Researcher: An isoleucine near the start of a helix stands out at this site on the target, a GntR family transcriptional regulator from Chloroflexota.

The target sequence is: MFPTSLELLDDPATNGTRALNDRPLPLSQQAYEHIRRKIISTELAPGSIIDEVTLQADLDMGRTPIREALQRLSLEKLVTILPRRGMFVTEIGITDLQRLFEVRYELEGMAARLAAQRGTPAQFDRMDAILSHLPPSDQPADAELLIAIDEASHHLIYEAADNKFLRDTLTTLYAQSLRLWYFTLSKIGTLQETVAEHQLILDALKARDGDEASRLIRDHVQTFHQKKQAAMLGVDG

The starting minibinder is: MKKTEKELAEELKETLSEFIEAAGGIKDEEDERIANKFYEENIEAFKNGEISYEELIKKLREKIEEIKKR

Modelled complex:
């Protein structure tokens, strides 16, 4: 699992620093997490060329851990390797927006249902803490904060579902959705209400109502999908 | 009848949603590449003020019909 920006807000002892145990990860894992974060945040733009030499210099690492990280990112479809052409950050195509939504809609529903059955009160308390960062609806929220709250909330649901295959699949799909959200950040003025929908989902989880949690998360994903479409146009008023 | 900019924005959002759904069903790789390029070029032109709301809506509708015929 990779730390999110909000994960750092949930641990007052770390204040935006390294992982909790402070034990360094293997170099290939460090490279993977670093490069992945740049791709998701669009610091490495969709479709841009990946320069291995620059990455080696930036991360102060040799070729092997960088190549291992890039191969893993390629399996997760965040990097595209074109023989004789090089390595590129995978494009975000409009044809994939619908396909991504279709899978997320069903699997997020499954995850919420399982989280209602398997989640612990401690996990739900942690989701409460995450959601407490959301300001009241009449106060503007920073878009990066909204994304951080959304990501942390979904991640907690995936962990509470207690199925490693589902969690790993949804984490990958969410990363692609998050790239689209970062890409449109400056155009989305109404995301605060959408992120606030997680409170209703949490209430259903605490009530152990899997059917309701599933319905709510599917509706949430659908609403988010529609708002991403509008943001990509730049016509949201 | 002349529509307001707000009415055109809502119509465009609806038409775009229809296009995105149709595009997700494209099976041929070349058709997929063409649809992605069509979208990118026309959205950029619209954002730059080079084409109007009405013109983008028309282009999207025509493309939706083209996709459905395949």

How do they meet?

Modeller: That isoleucine, the target's I94, lies against the binder's F19, I20 and Y39. Nearby, the target's T95 and R99 offer polar contacts, and its Q229 to V235 stretch forms a largely nonpolar patch. All structures and changes in binding here are predictions, not measurements. Each candidate is compared with its parent, the best design so far.

Researcher: What does N36Q do in the binder's second helix?

Modeller: It ranks worse. N36 hydrogen bonds to the target's backbone at I94 and T95, and to the T95 side chain. Glutamine carries the same amide one carbon farther out, which probably spoils that fit, though the candidate cannot be placed reliably.

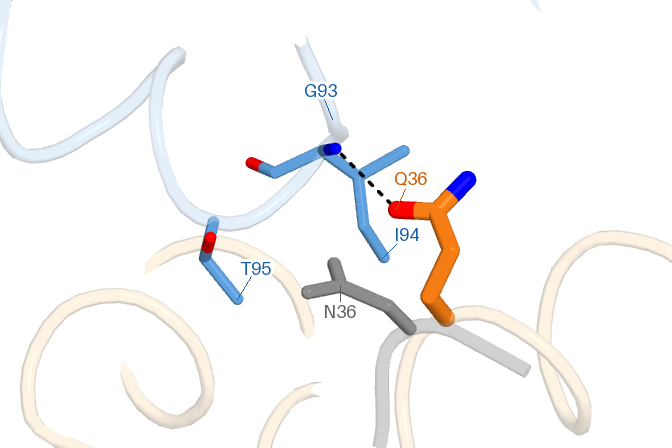
N36Q beside the target's G93, I94 and T95, with the old side chain gray, the new one orange and target residues blue. Dashes in these pictures mark polar contacts in a single prediction; the discussion ignores those that don't recur across predictions.

Researcher: And L16A in the first helix, with A35L and Y39I in the second?

Modeller: Predicted affinity falls. In the parent, L16 rests on the target's L233 and Y39 on I94, while A35 only grazes I94 and T95. The new arrangement is uncertain. Alanine and isoleucine may cover the target less well, but no single replacement can be blamed.

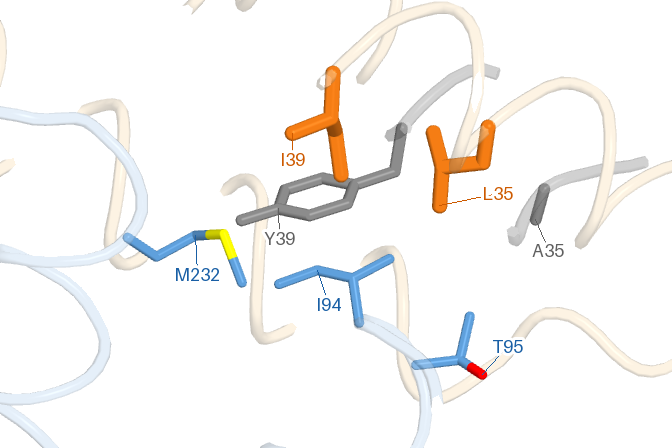
Y39I and A35L near the target's I94, T95 and M232.

Researcher: What about L16P alone?

Modeller: It is predicted to be strongly deleterious, and no dependable pose emerges. Proline removes the leucine that meets the target's L233. It also lacks the backbone hydrogen needed for helical bonding, so it may distort the first helix.

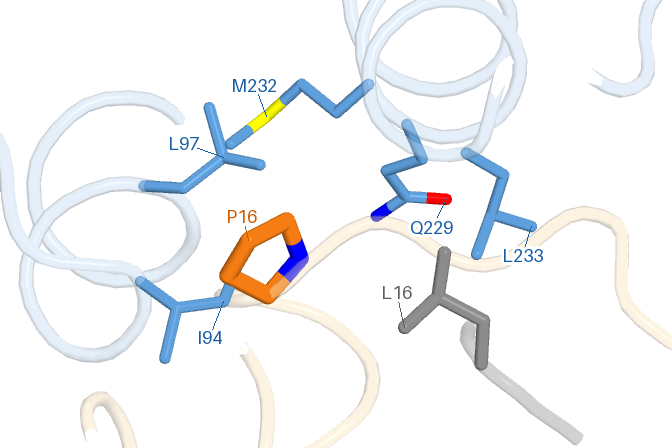
L16P laid onto the parent's pose, near the target's I94, M232 and L233.

Researcher: How do I20T, A23S and A35M fare?

Modeller: The candidate ranks worse. From the first helix, I20 contacts the target's I94, L97 and Q229, and A23 contacts T95. Hydroxyl groups may suit this packing poorly, or methionine may crowd position 35. Without a trustworthy pose, both remain guesses.

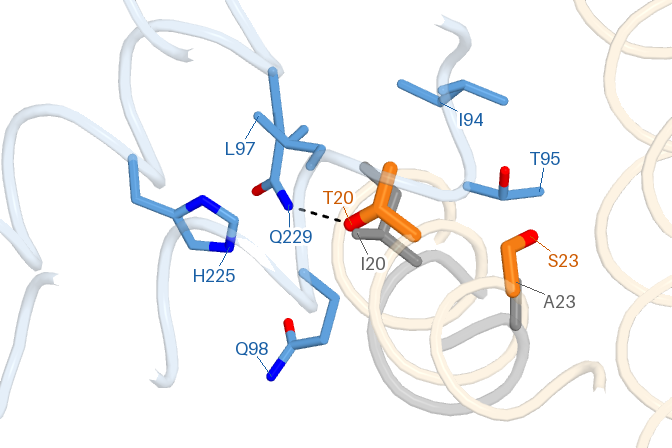
I20T and A23S with the target's I94, T95, L97 and Q229.

Researcher: What happens with I26W, in the loop after the first helix?

Modeller: Predicted affinity falls sharply. I26 hydrogen bonds to the target's R99 through its backbone, which tryptophan could also do, so that contact does not explain the result. The candidate has no reliable placement; perhaps the large ring reshapes the loop.

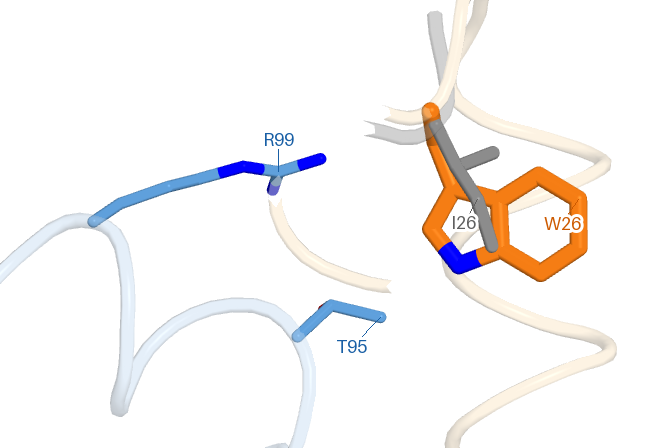
I26W laid onto the parent's pose, beside the target's T95 and R99.

Researcher: And K13R in the first helix, with Y53E in the third?

Modeller: The pair is predicted to be neutral, so the parent stays. K13 lies against the target's A230 and V235, whereas arginine only skims V235 and D236. Y53 also rests on V235, which glutamate hardly reaches. These particular contacts appear dispensable.

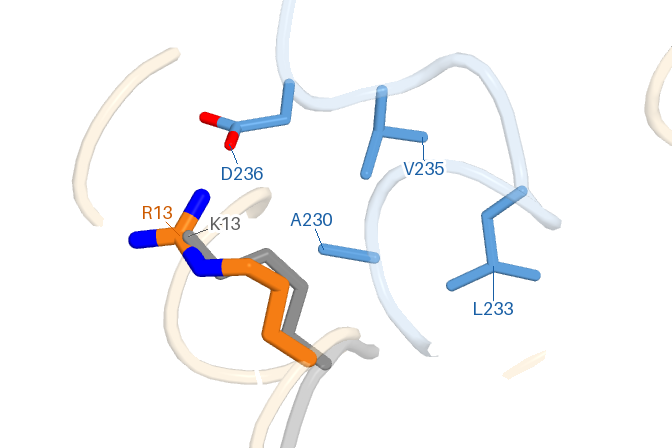
K13R near the target's A230, V235 and D236.

Researcher: What of F19Y, I20F and A35R?

Modeller: Together they rank far worse. All three positions border the target's I94 in the parent, and each replacement adds bulk. Crowding, or a hydroxyl and a charge beside a hydrophobic residue, could be responsible, but the modelled complex is too uncertain to tell.

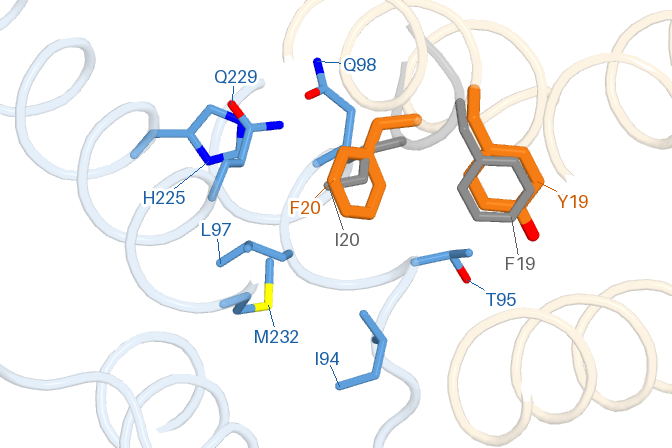
I20F and F19Y around the target's I94, L97 and Q229.

Researcher: And F19S with Y39E?

Modeller: That combination is predicted to be strongly deleterious. It trades two aromatic rings that flank the target's I94 for a small polar group and an acid. No convincing pose results, plausibly because the isoleucine loses much of its hydrophobic cover.

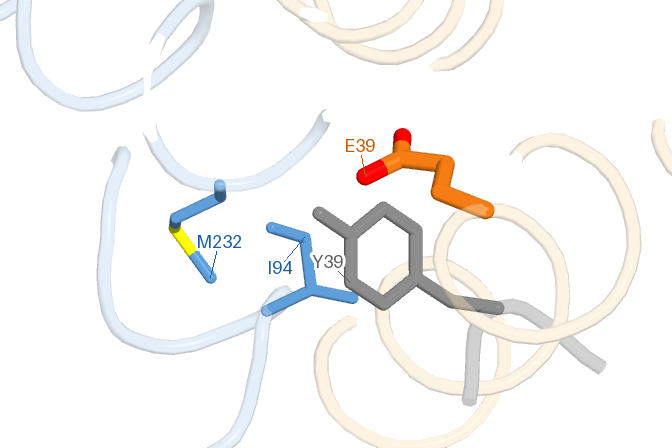
Y39E laid onto the parent's pose, by the target's I94 and M232.

Researcher: What does Y39F do?

Modeller: It ranks better and becomes the parent. Phenylalanine keeps tyrosine's contact with the target's I94 and also reaches M232. Only a hydroxyl is removed, suggesting that a wholly nonpolar ring sits more comfortably between these hydrophobic side chains.

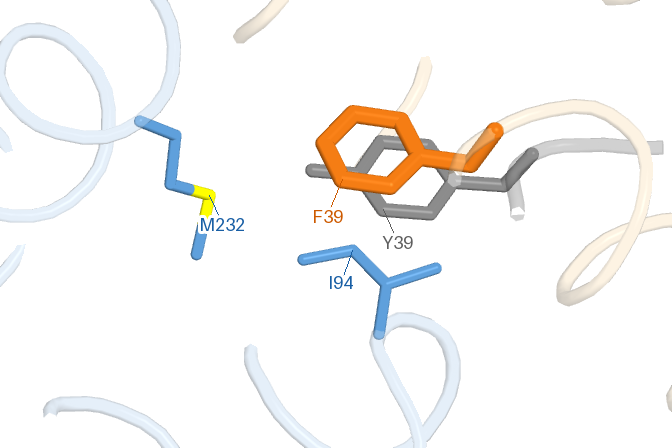
Y39F beside the target's I94 and M232.

Researcher: How about L16F with K47R?

Modeller: Predicted affinity rises greatly, and both are carried forward. F16 retains leucine's contacts with the target's Q229 and L233 and adds M232. In the second helix, R47 keeps lysine's hydrogen bond to the M232 backbone, adds one to the A231 backbone and leans on M232. The binder's I43 also gains contact with M232 and L233. A broader ring and arginine's extra donors seem to suit this helix end, though their contributions cannot be separated.

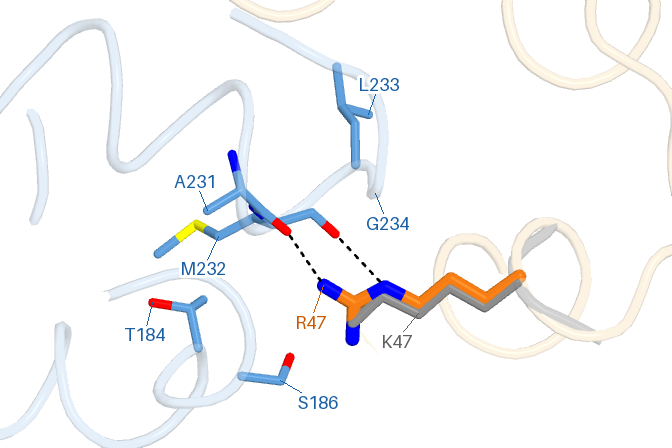
K47R near the target's A231, M232 and L233.

Researcher: What about K13F, S17Q and A23H, all in the first helix?

Modeller: This candidate ranks far worse. In the parent, K13 meets the target's V235 and bonds to the D236 backbone, S17 brushes Q229, and A23 sits against T95. Histidine may not fit where alanine does, but the pose is unresolved and the other replacements add bulk too.

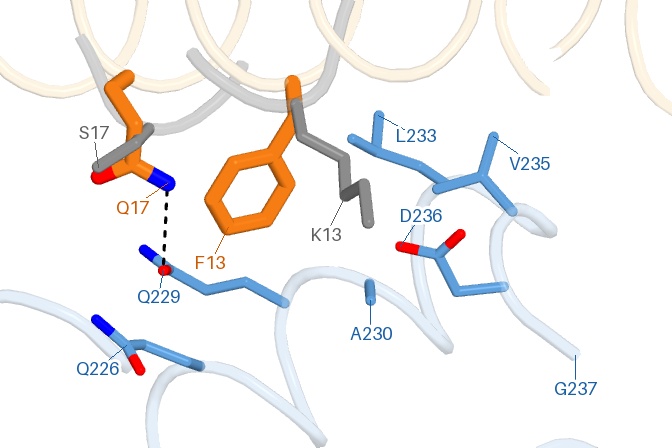
K13F and S17Q with the target's Q229, V235 and D236.

Researcher: And E32K, in the second helix?

Modeller: It is predicted to be deleterious. E32 forms a salt bridge with the target's R99 and a hydrogen bond to T95; lysine merely rests against T95. The binder also loses hydrogen bonds from I26 to R99 and from N36 to T95. A positive charge facing R99 probably unsettles this polar cluster, outweighing added packing around I94.

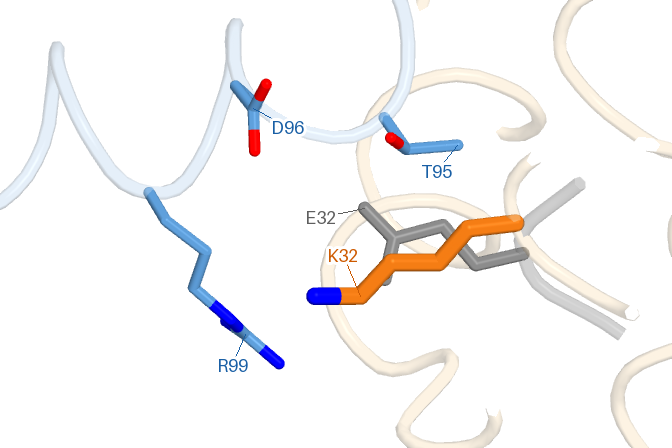
E32K beside the target's T95, D96 and R99.

Researcher: What comes of K13L, G24A and E32D?

Modeller: The set is predicted to be beneficial and gives the new parent. L13 trades lysine's contacts with the target's V235 and D236 for packing against Q229, A230 and L233. A24 keeps glycine's backbone bond to R99 and adds contact with Q98. D32 preserves the T95 hydrogen bond and R99 salt bridge while no longer lying close to the target's D96, which may ease repulsion. Some packing on M232 is lost elsewhere, and none of the three can be credited alone.

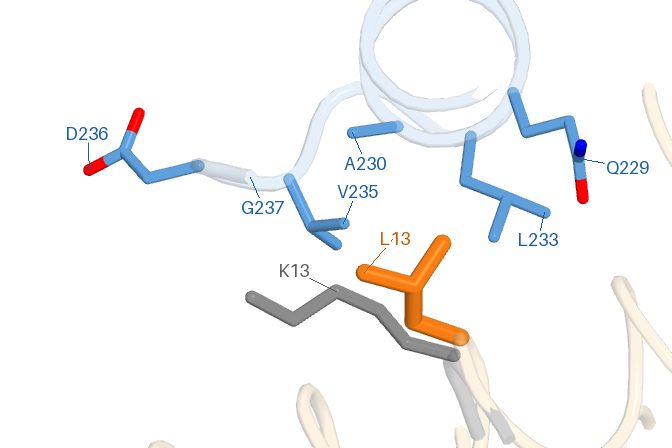
K13L near the target's Q229, A230, L233 and V235.

Researcher: How does N36Q behave on this parent?

Modeller: It ranks worse here too. Glutamine still touches the target's G93 and bonds to the I94 backbone, but loses asparagine's hydrogen bonds to both the backbone and side chain of T95. That supports the idea that the amide needs the shorter reach.

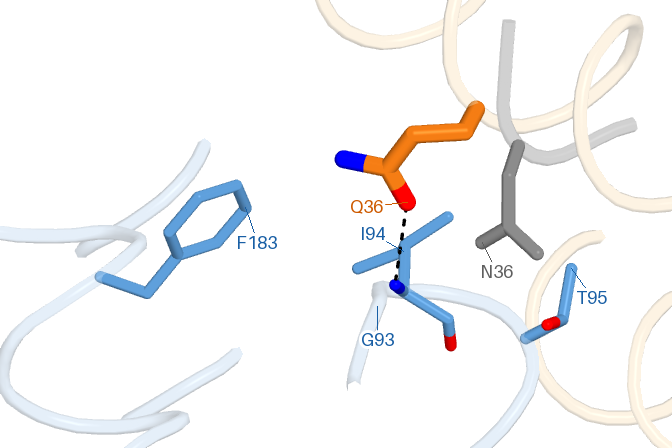
N36Q with the target's G93, I94, T95 and F183.

Researcher: And N36Q together with the reversions D32E and F39Y?

Modeller: Predicted affinity falls. E32 keeps the salt bridge with the target's R99, but neither it nor Q36 hydrogen bonds to T95 as D32 and N36 do. Y39 touches M232 as well as I94, apparently without compensating. Since N36Q alone ranks worse, the reversions' share is unclear.

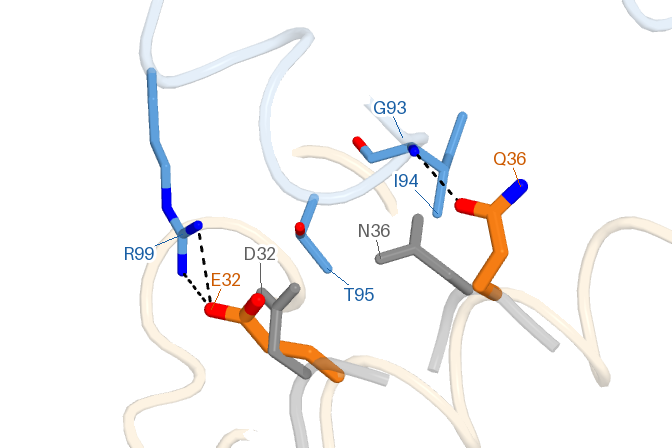
N36Q and D32E near the target's G93, I94, T95 and R99.

Researcher: What does E21Q do in the first helix?

Modeller: It ranks about the same and is not kept. Glutamate and glutamine both lie against the target's Q98, so the charge seems to matter little there.

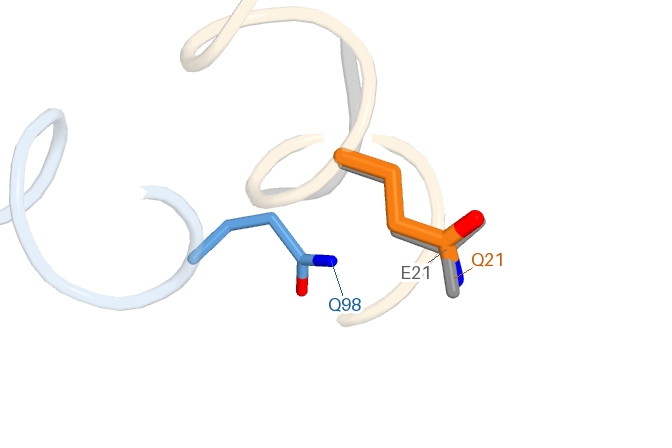
E21Q beside the target's Q98.

Researcher: Which design comes out best overall?

Modeller: The one carrying K13L, L16F, G24A, E32D, Y39F and K47R. It ranks far better than the start, and its interface is predicted with confidence.

Its sequence is: MKKTEKELAEELLETFSEFIEAAAGIKDEEDDRIANKFFEENIEAFRNGEISYEELIKKLREKIEEIKKR

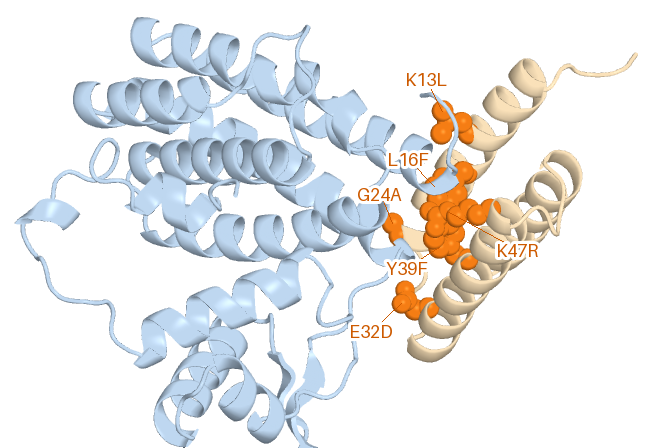
The final complex, with the target pale blue, the binder pale orange and side chains that differ from the start as orange spheres.

Researcher: So what does this target want from a binder?

Modeller: The predictions favor a hydrophobic face over the target's I94, L97, M232 and L233, supplied by the binder's L12, L13, F16, I20, F39 and I43, with R47 bonding to the backbone at M232. Beside that, they favor short polar side chains: N36 for the target's I94 backbone and T95, and an acid, here D32, for T95 and R99. Alanines at binder positions 23 and 24, along with I26, present backbone groups to R99. Of the retained replacements, only Y39F is supported on its own.

The predictions disfavor proline at binder position 16, tryptophan at 26, lysine at 32 and glutamine at 36. Less directly, the combined replacements argue against adding polarity or charge around the target's I94, or enlarging the binder's side chains at 20, 23 and 35.